# Designing a Minibinder for the Endoribonuclease YbeY

## The target and its site

The target is YbeY from Gammaproteobacteria, a bacterial endoribonuclease involved in ribosomal RNA maturation. The binder is a minibinder of 70 residues that meets the target mainly through two helices.

Target sequence: MKKKIDVIRDENINYHEDQFFIDVISYVMNYLSIKNYEIQVVLVNKDDSAYYNGQYRNKYGPTNVLSFDDYKCGQIILCVPIIEFEAVNKQIGIDKYWAFILIHGTLHLCGFDHEYEEDALKMEQIEDQLLDEYFK

Starting binder sequence: QFPLEILSERDGIFLIKVEGEEEPREVTARELEREIHRVSREYLRLKKENGGSISEAFREMPDVLKQAQQ

The site on the target combines three kinds of surface. One is a helix rich in tyrosines, with Y51, Y52 and Y56 beside the polar Q55. The second is a set of strands offering hydrophobic residues such as I8, V42, V44 and I77. The third is acidic: D6, D48 and D70 can each pair with a positive charge.

The starting binder addresses all three. On its helix 1, E33 and H37 lie near target Y56, Y52 and F68, R41 forms a salt bridge with target D70, and K48 forms one with target D6. On its helix 2, F58 packs against target V44 and I77, R59 pairs with target D48, and P62 lies along the tyrosines.

Each round makes one or more mutations in the running best, the strongest design so far. The structures and the effects on binding are all computed, not measured: a structure prediction model proposes each complex, and its view of the interface decides the outcome.

## The tyrosine helix: positions 65 and 33

The first round makes the mutation L65F, near the end of binder helix 2. Predicted affinity is lower, and the starting design remains the running best. L65 packs on target Y56; F65 still does, and also reaches Q55, R57 and N58. Elsewhere, however, binder E33 loses target F68, R38 loses D70, and K48 loses its salt bridge with D6. The larger aromatic ring may gain its local contacts at the expense of these others.

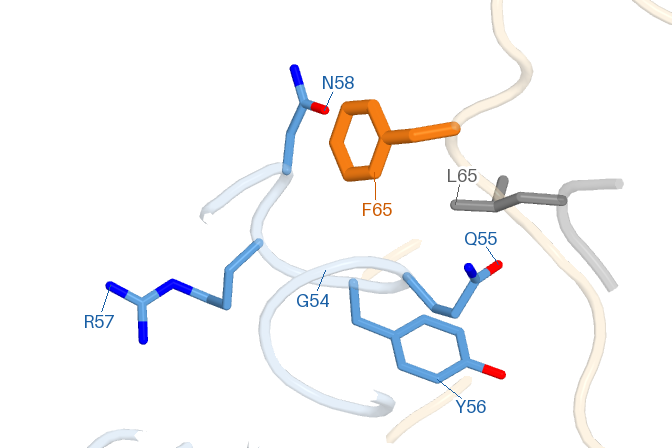
L65F in close-up, with the old binder laid onto the new pose: old side chain gray, new one orange, and target residues G54, Q55, Y56, R57 and N58 blue. In every panel, a dashed line is a polar contact in that particular model; the text follows the consensus of the predictions, so the two can differ.

The next round turns to helix 1 with E33W. The modelled interaction gets much weaker, so the mutation is not kept. E33 packs on target Y56 and F68, while W33 keeps only Y56. Binder R38 also loses D70, L44 loses V42, and P62 loses Y52. A likely reading is that so bulky a side chain does not fit here without disturbing its neighbors.

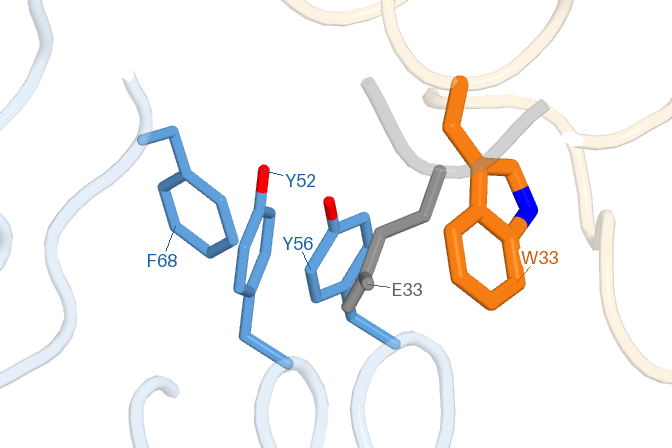
E33W in close-up, with target residues Y52, Y56 and F68.

## The acidic strand: position 41

R41 sits in the middle of helix 1, facing target strand residues. Its side chain forms a salt bridge with target D70 and packs on Q40, C73 and Q75, while its backbone hydrogen-bonds to Q40.

The mutation R41Q is expected to reduce affinity, and the running best is unchanged. Q41 keeps the backbone hydrogen bond and the packing on target Q40 and Q75, but loses C73 and the salt bridge. Glutamine is polar but uncharged, so the missing charge opposite D70 is the likeliest cost.

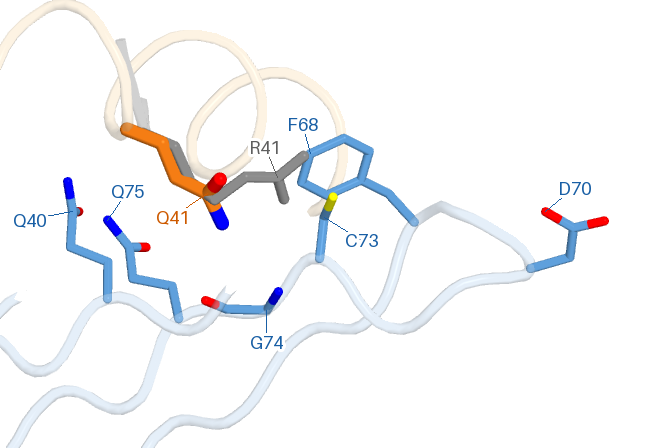
R41Q in close-up, with target residues Q40, F68, D70, C73, G74 and Q75.

R41S tests a much shorter side chain at the same place. Here too the predicted effect is negative, and R41 stays. S41 keeps the backbone hydrogen bond and adds a second hydrogen bond to target Q40, yet it loses the salt bridge with D70 and all of arginine's packing. Binder H37 gains a hydrogen bond to target Q75, which evidently does not make up the difference. As with glutamine, the lost charge is a plausible reason.

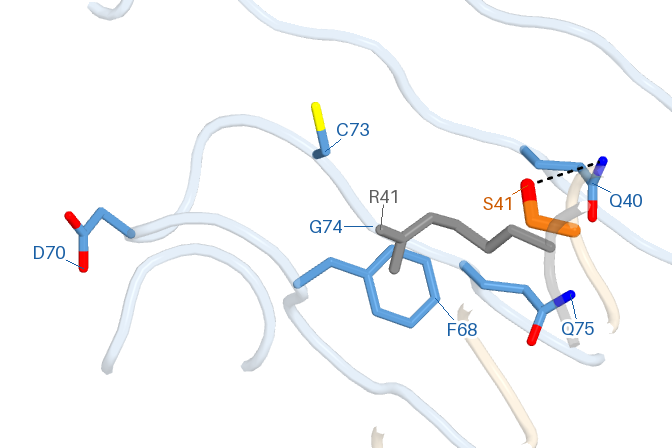
R41S in close-up, with target residues Q40, F68, D70, C73, G74 and Q75.

## The tyrosine helix again: positions 33, 62 and 65

E33R puts a positive charge where the glutamate was. The modelled interaction gets weaker, and the mutation is dropped. R33 makes no lasting contact with the target, whereas E33 packs on Y56 and F68. Binder F58, M61 and L65 pick up some packing, but K48 loses its salt bridge with D6. The long, charged side chain seems to find no partner here.

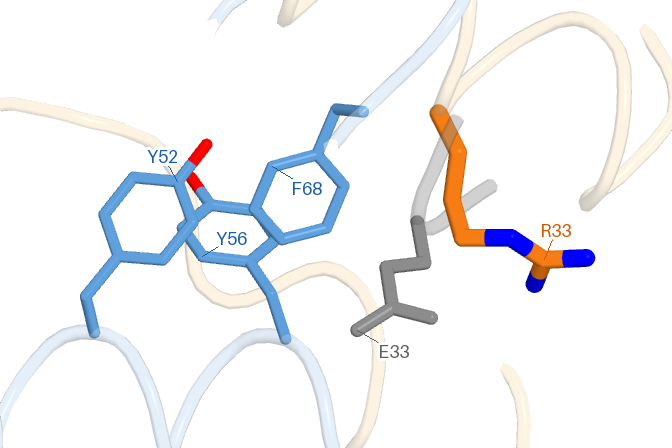
E33R in close-up, with target residues Y52, Y56 and F68.

The following round combines L46E/P62A/V64A/L65F. Predicted affinity is higher, and this design becomes the running best. Positions 46 and 64 touch nothing on the target before or after. A62 still packs on target Y51, Y52 and Q55 but gives up Y56, while F65 packs on both Y52 and Y56. R59 gains a hydrogen bond to the backbone of target D47, and D63 gains one to Q55; in exchange, H37 loses its contacts with Y52. Since L65F alone was predicted to weaken the starting design, its effect appears to depend on its surroundings. The round cannot show which of the four mutations, or which pairing, is responsible.

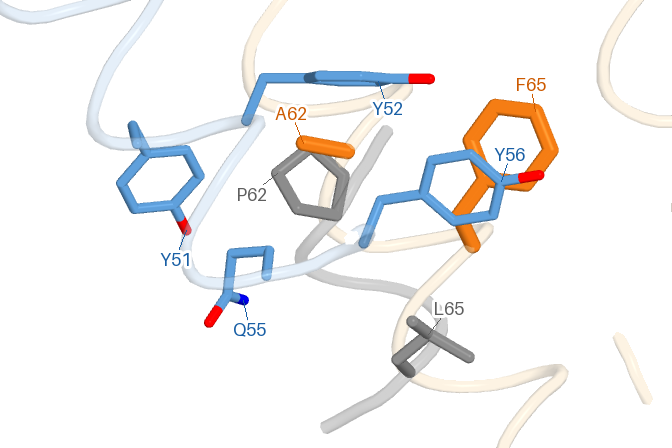
P62A and L65F in close-up, with target residues Y51, Y52, Q55 and Y56.

## Along helix 2: from D10 to D48

L44N/S55Y/R59Y/A62V changes four positions that all touch the target. The predicted effect is strongly negative, and the running best stands. Before the change, L44 packs on target I8 and Q40, S55 hydrogen-bonds to D10 and D48, R59 pairs with D48, and A62 lies against the tyrosine helix. Afterwards the model cannot place the binder with any certainty, so there are no new contacts worth interpreting. Losing a hydrophobic side chain and a positive charge together could be enough to explain it, but the individual shares remain unknown.

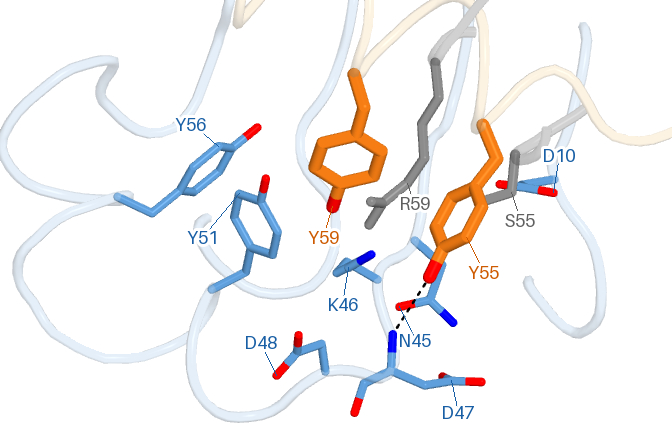
R59Y and S55Y in close-up, with target residues D10, N45, K46, D47, D48, Y51 and Y56.

I54V is a much smaller step at the start of helix 2. Predicted affinity is essentially unchanged, so the running best keeps I54. Both side chains pack on target I8, R9 and D10, and the backbone hydrogen bond to D10 persists. Valine is only slightly smaller than isoleucine and just as hydrophobic, which fits the flat result.

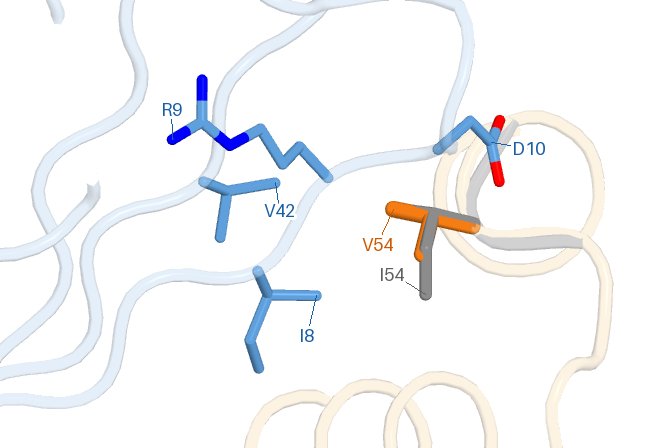
I54V in close-up, with target residues I8, R9, D10 and V42.

R59F isolates the arginine facing target D48. The modelled interaction gets much weaker, and R59 is retained. F59 still packs on target D48 and Y51, but the salt bridge with D48 and the hydrogen bond to the backbone of D47 are gone. Binder D63 also loses its hydrogen bond to Q55. Packing alone evidently does not replace the charge in the prediction.

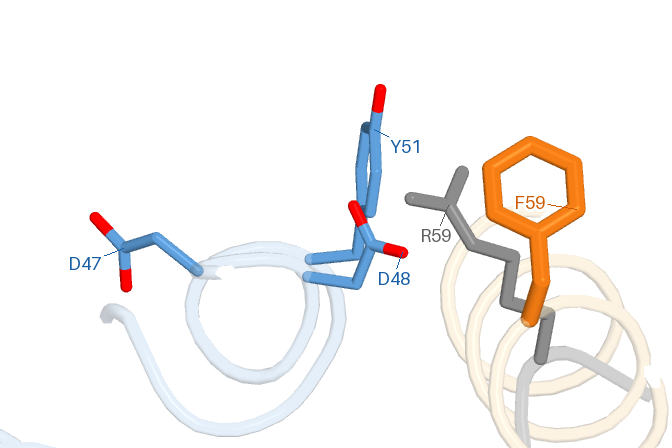
R59F in close-up, with target residues D47, D48 and Y51.

## The hydrophobic strands and the outer faces

F58 packs on target V44, D48, Y52 and I77. With F58K, predicted affinity is much lower, and the phenylalanine stays. K58 packs on target V42 and Y52 but loses V44, D48 and I77. Two hydrogen bonds to Y56, from binder E33 and Q69, disappear as well. A charged side chain is poorly suited to a largely hydrophobic surface, the probable reason for the drop.

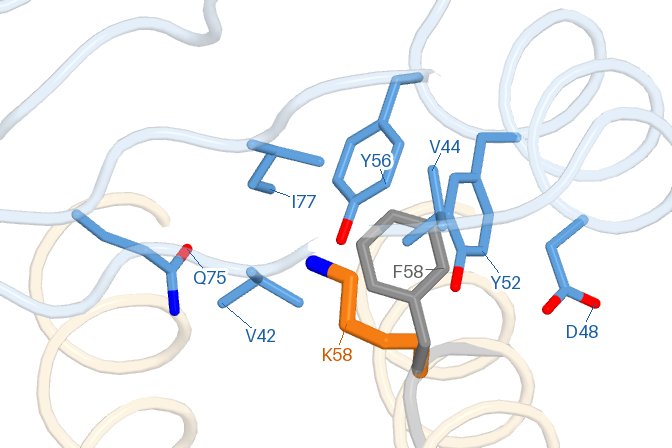
F58K in close-up, with target residues V42, V44, D48, Y52, Y56, Q75 and I77.

E56K reverses a charge on helix 2. The prediction hardly moves, and the running best is left as it is. Neither E56 nor K56 makes a steady contact with the target, so the charge has little nearby to act on.

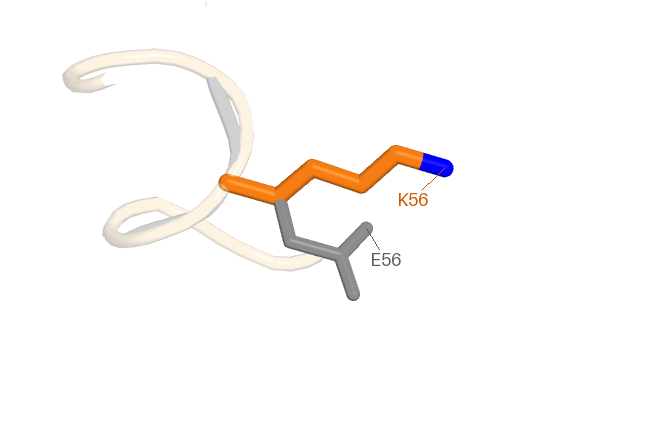
E56K in close-up, with no target residue close enough to be drawn.

R34Y alters helix 1 close to target D70. It too leaves predicted affinity about level, and R34 is kept. In the running best, R34 only grazes D70, while Y34 packs on it. That extra contact brings no predicted benefit, perhaps because tyrosine cannot offer D70 a positive charge.

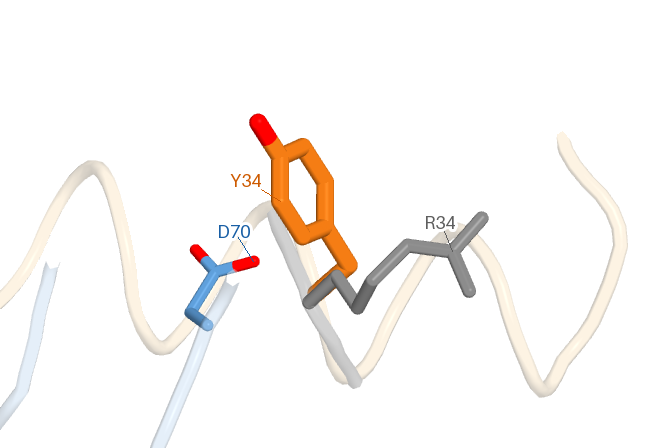
R34Y in close-up, with target residue D70.

## The D48 corner and the tyrosine helix

E33W/R34K/R59K/Q69R changes both helices at once. It is expected to reduce affinity strongly, and none of it is carried forward. W33 loses the hydrogen bond that E33 makes to target Y56. K59 keeps its positive charge and its packing on Y51, but loses the salt bridge with D48 and the hydrogen bond to the backbone of D47. R69 hydrogen-bonds to the backbone of Q55 instead of Y56, and K34 makes only marginal contacts. Binder R41 also loses its salt bridge with D70. The lost polar contacts fit the decline, though the blame cannot be divided.

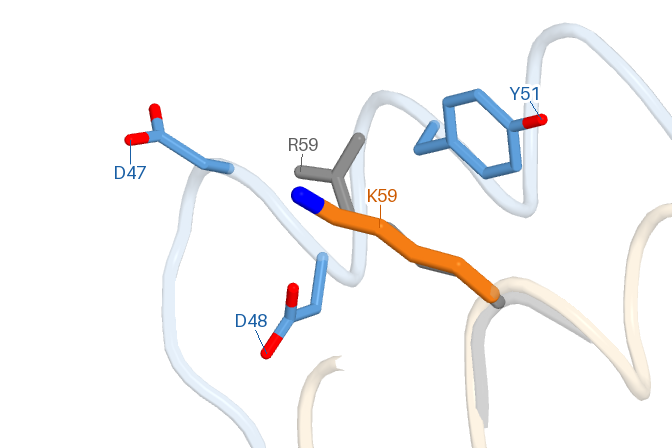
R59K in close-up, with target residues D47, D48 and Y51.

M61V shortens a side chain on helix 2 that packs on target Y52. The modelled interaction gets much stronger, and M61V joins the running best. V61 itself has only a marginal contact with Y52, so the visible gains lie elsewhere: binder R34 now packs on target D70, and H37 both packs on and hydrogen-bonds to Y56. The smaller side chain may let helix 1 settle closer, though these contacts may not account for the full size of the gain.

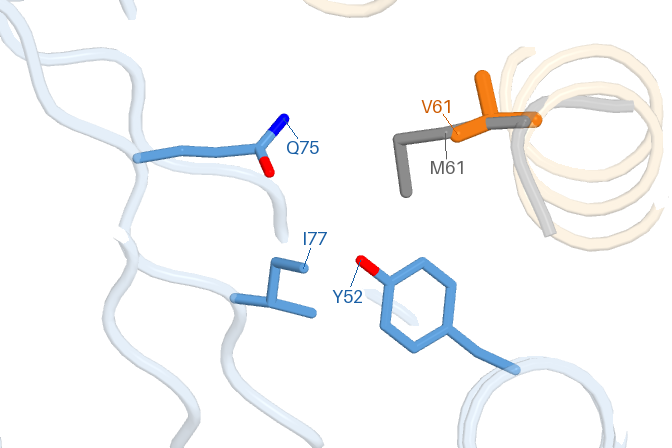
M61V in close-up, with target residues Y52, Q75 and I77.

A62F places a large ring beside the target's tyrosines. The predicted effect is strongly negative, and A62 remains. F62 keeps every contact of A62 and adds Y56, but binder E33 no longer packs on Y56, and R34 loses both its packing and its salt bridge with D70. The likely problem is size: the ring gains contact locally while neighboring ones are lost.

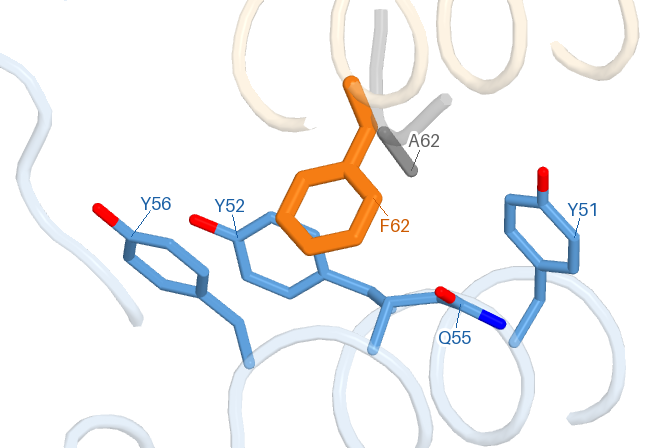
A62F in close-up, with target residues Y51, Y52, Q55 and Y56.

E33I/V61A/A62M/D63G alters four positions near the same helix. Predicted affinity is much lower, and the running best holds. I33 and G63 make no steady contact, so the hydrogen bonds from E33 to target Y56 and from D63 to Y51 and Q55 are lost. M62 packs only on Y51, and H37 loses its hydrogen bond to Y56. Replacing two acidic residues with nonpolar ones probably hurts beside these tyrosines, but no single mutation can be held responsible.

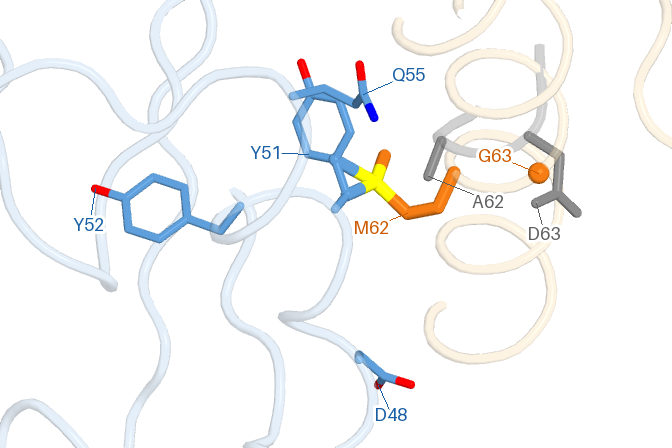
A62M and D63G in close-up, with target residues D48, Y51, Y52 and Q55.

## The hydrophobic strands again: position 58

F58A removes the ring and leaves a small nonpolar side chain. The modelled interaction gets much weaker, and F58 is kept. A58 packs only on target Y52, losing V42, V44, D48 and I77. The binder shifts on the surface; S55 and S40 form new hydrogen bonds, but E33 and H37 lose theirs to Y56. Alanine is probably too small to fill the space the ring occupied.

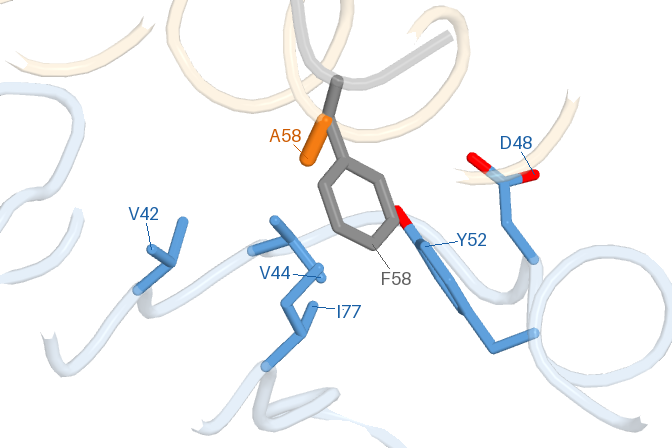
F58A in close-up, with target residues V42, V44, D48, Y52 and I77.

## The final design

The overall best is the starting binder carrying L46E/M61V/P62A/V64A/L65F. Its predicted affinity is much higher than the starting design's.

Final binder sequence: QFPLEILSERDGIFLIKVEGEEEPREVTARELEREIHRVSREYLREKKENGGSISEAFREVADAFKQAQQ

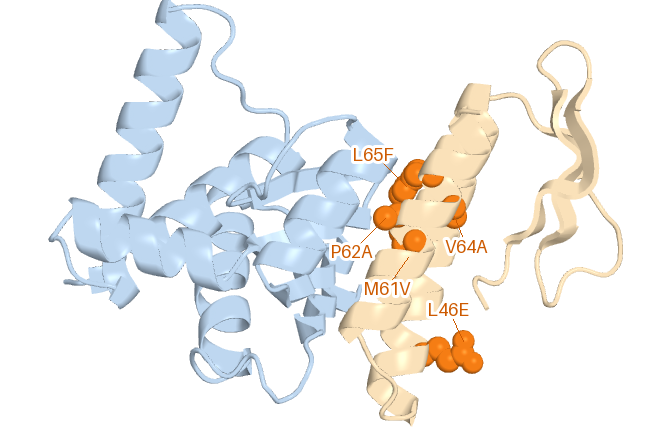
The whole final complex, with the target pale blue, the binder pale orange, and the side chains that differ from the start shown as orange spheres.

## What this target wants from a binder

The predictions favor a large aromatic side chain at position 58, set against target V42, V44, Y52 and I77. Lysine and alanine both fail there by a wide margin, so hydrophobic character and size both seem to matter.

They also favor positive charge opposite the target's acids. Arginine at 41 pairs with D70, and neither glutamine nor serine matches it. Arginine at 59 pairs with D48, and phenylalanine is no substitute; lysine also lost that salt bridge, though only in a combined round.

Near the tyrosine helix, the predictions favor glutamate at 33, where tryptophan and arginine each weaken binding. They favor a modest side chain at 61, where valine beats methionine, and a small one at 62, where phenylalanine costs a great deal. Phenylalanine at 65 belongs to the best design but did not help alone at the start, so it should be judged with its neighbors. D63 appears useful through Y51 and Q55, but was never tested on its own.

Some positions are tolerant: valine at 54, tyrosine at 34 and lysine at 56 change little. What to avoid is bulk forced against the tyrosines, charge set against the hydrophobic strands, and the loss of a positive charge facing D48 or D70. A new local contact is worth little in these predictions if it costs established ones elsewhere.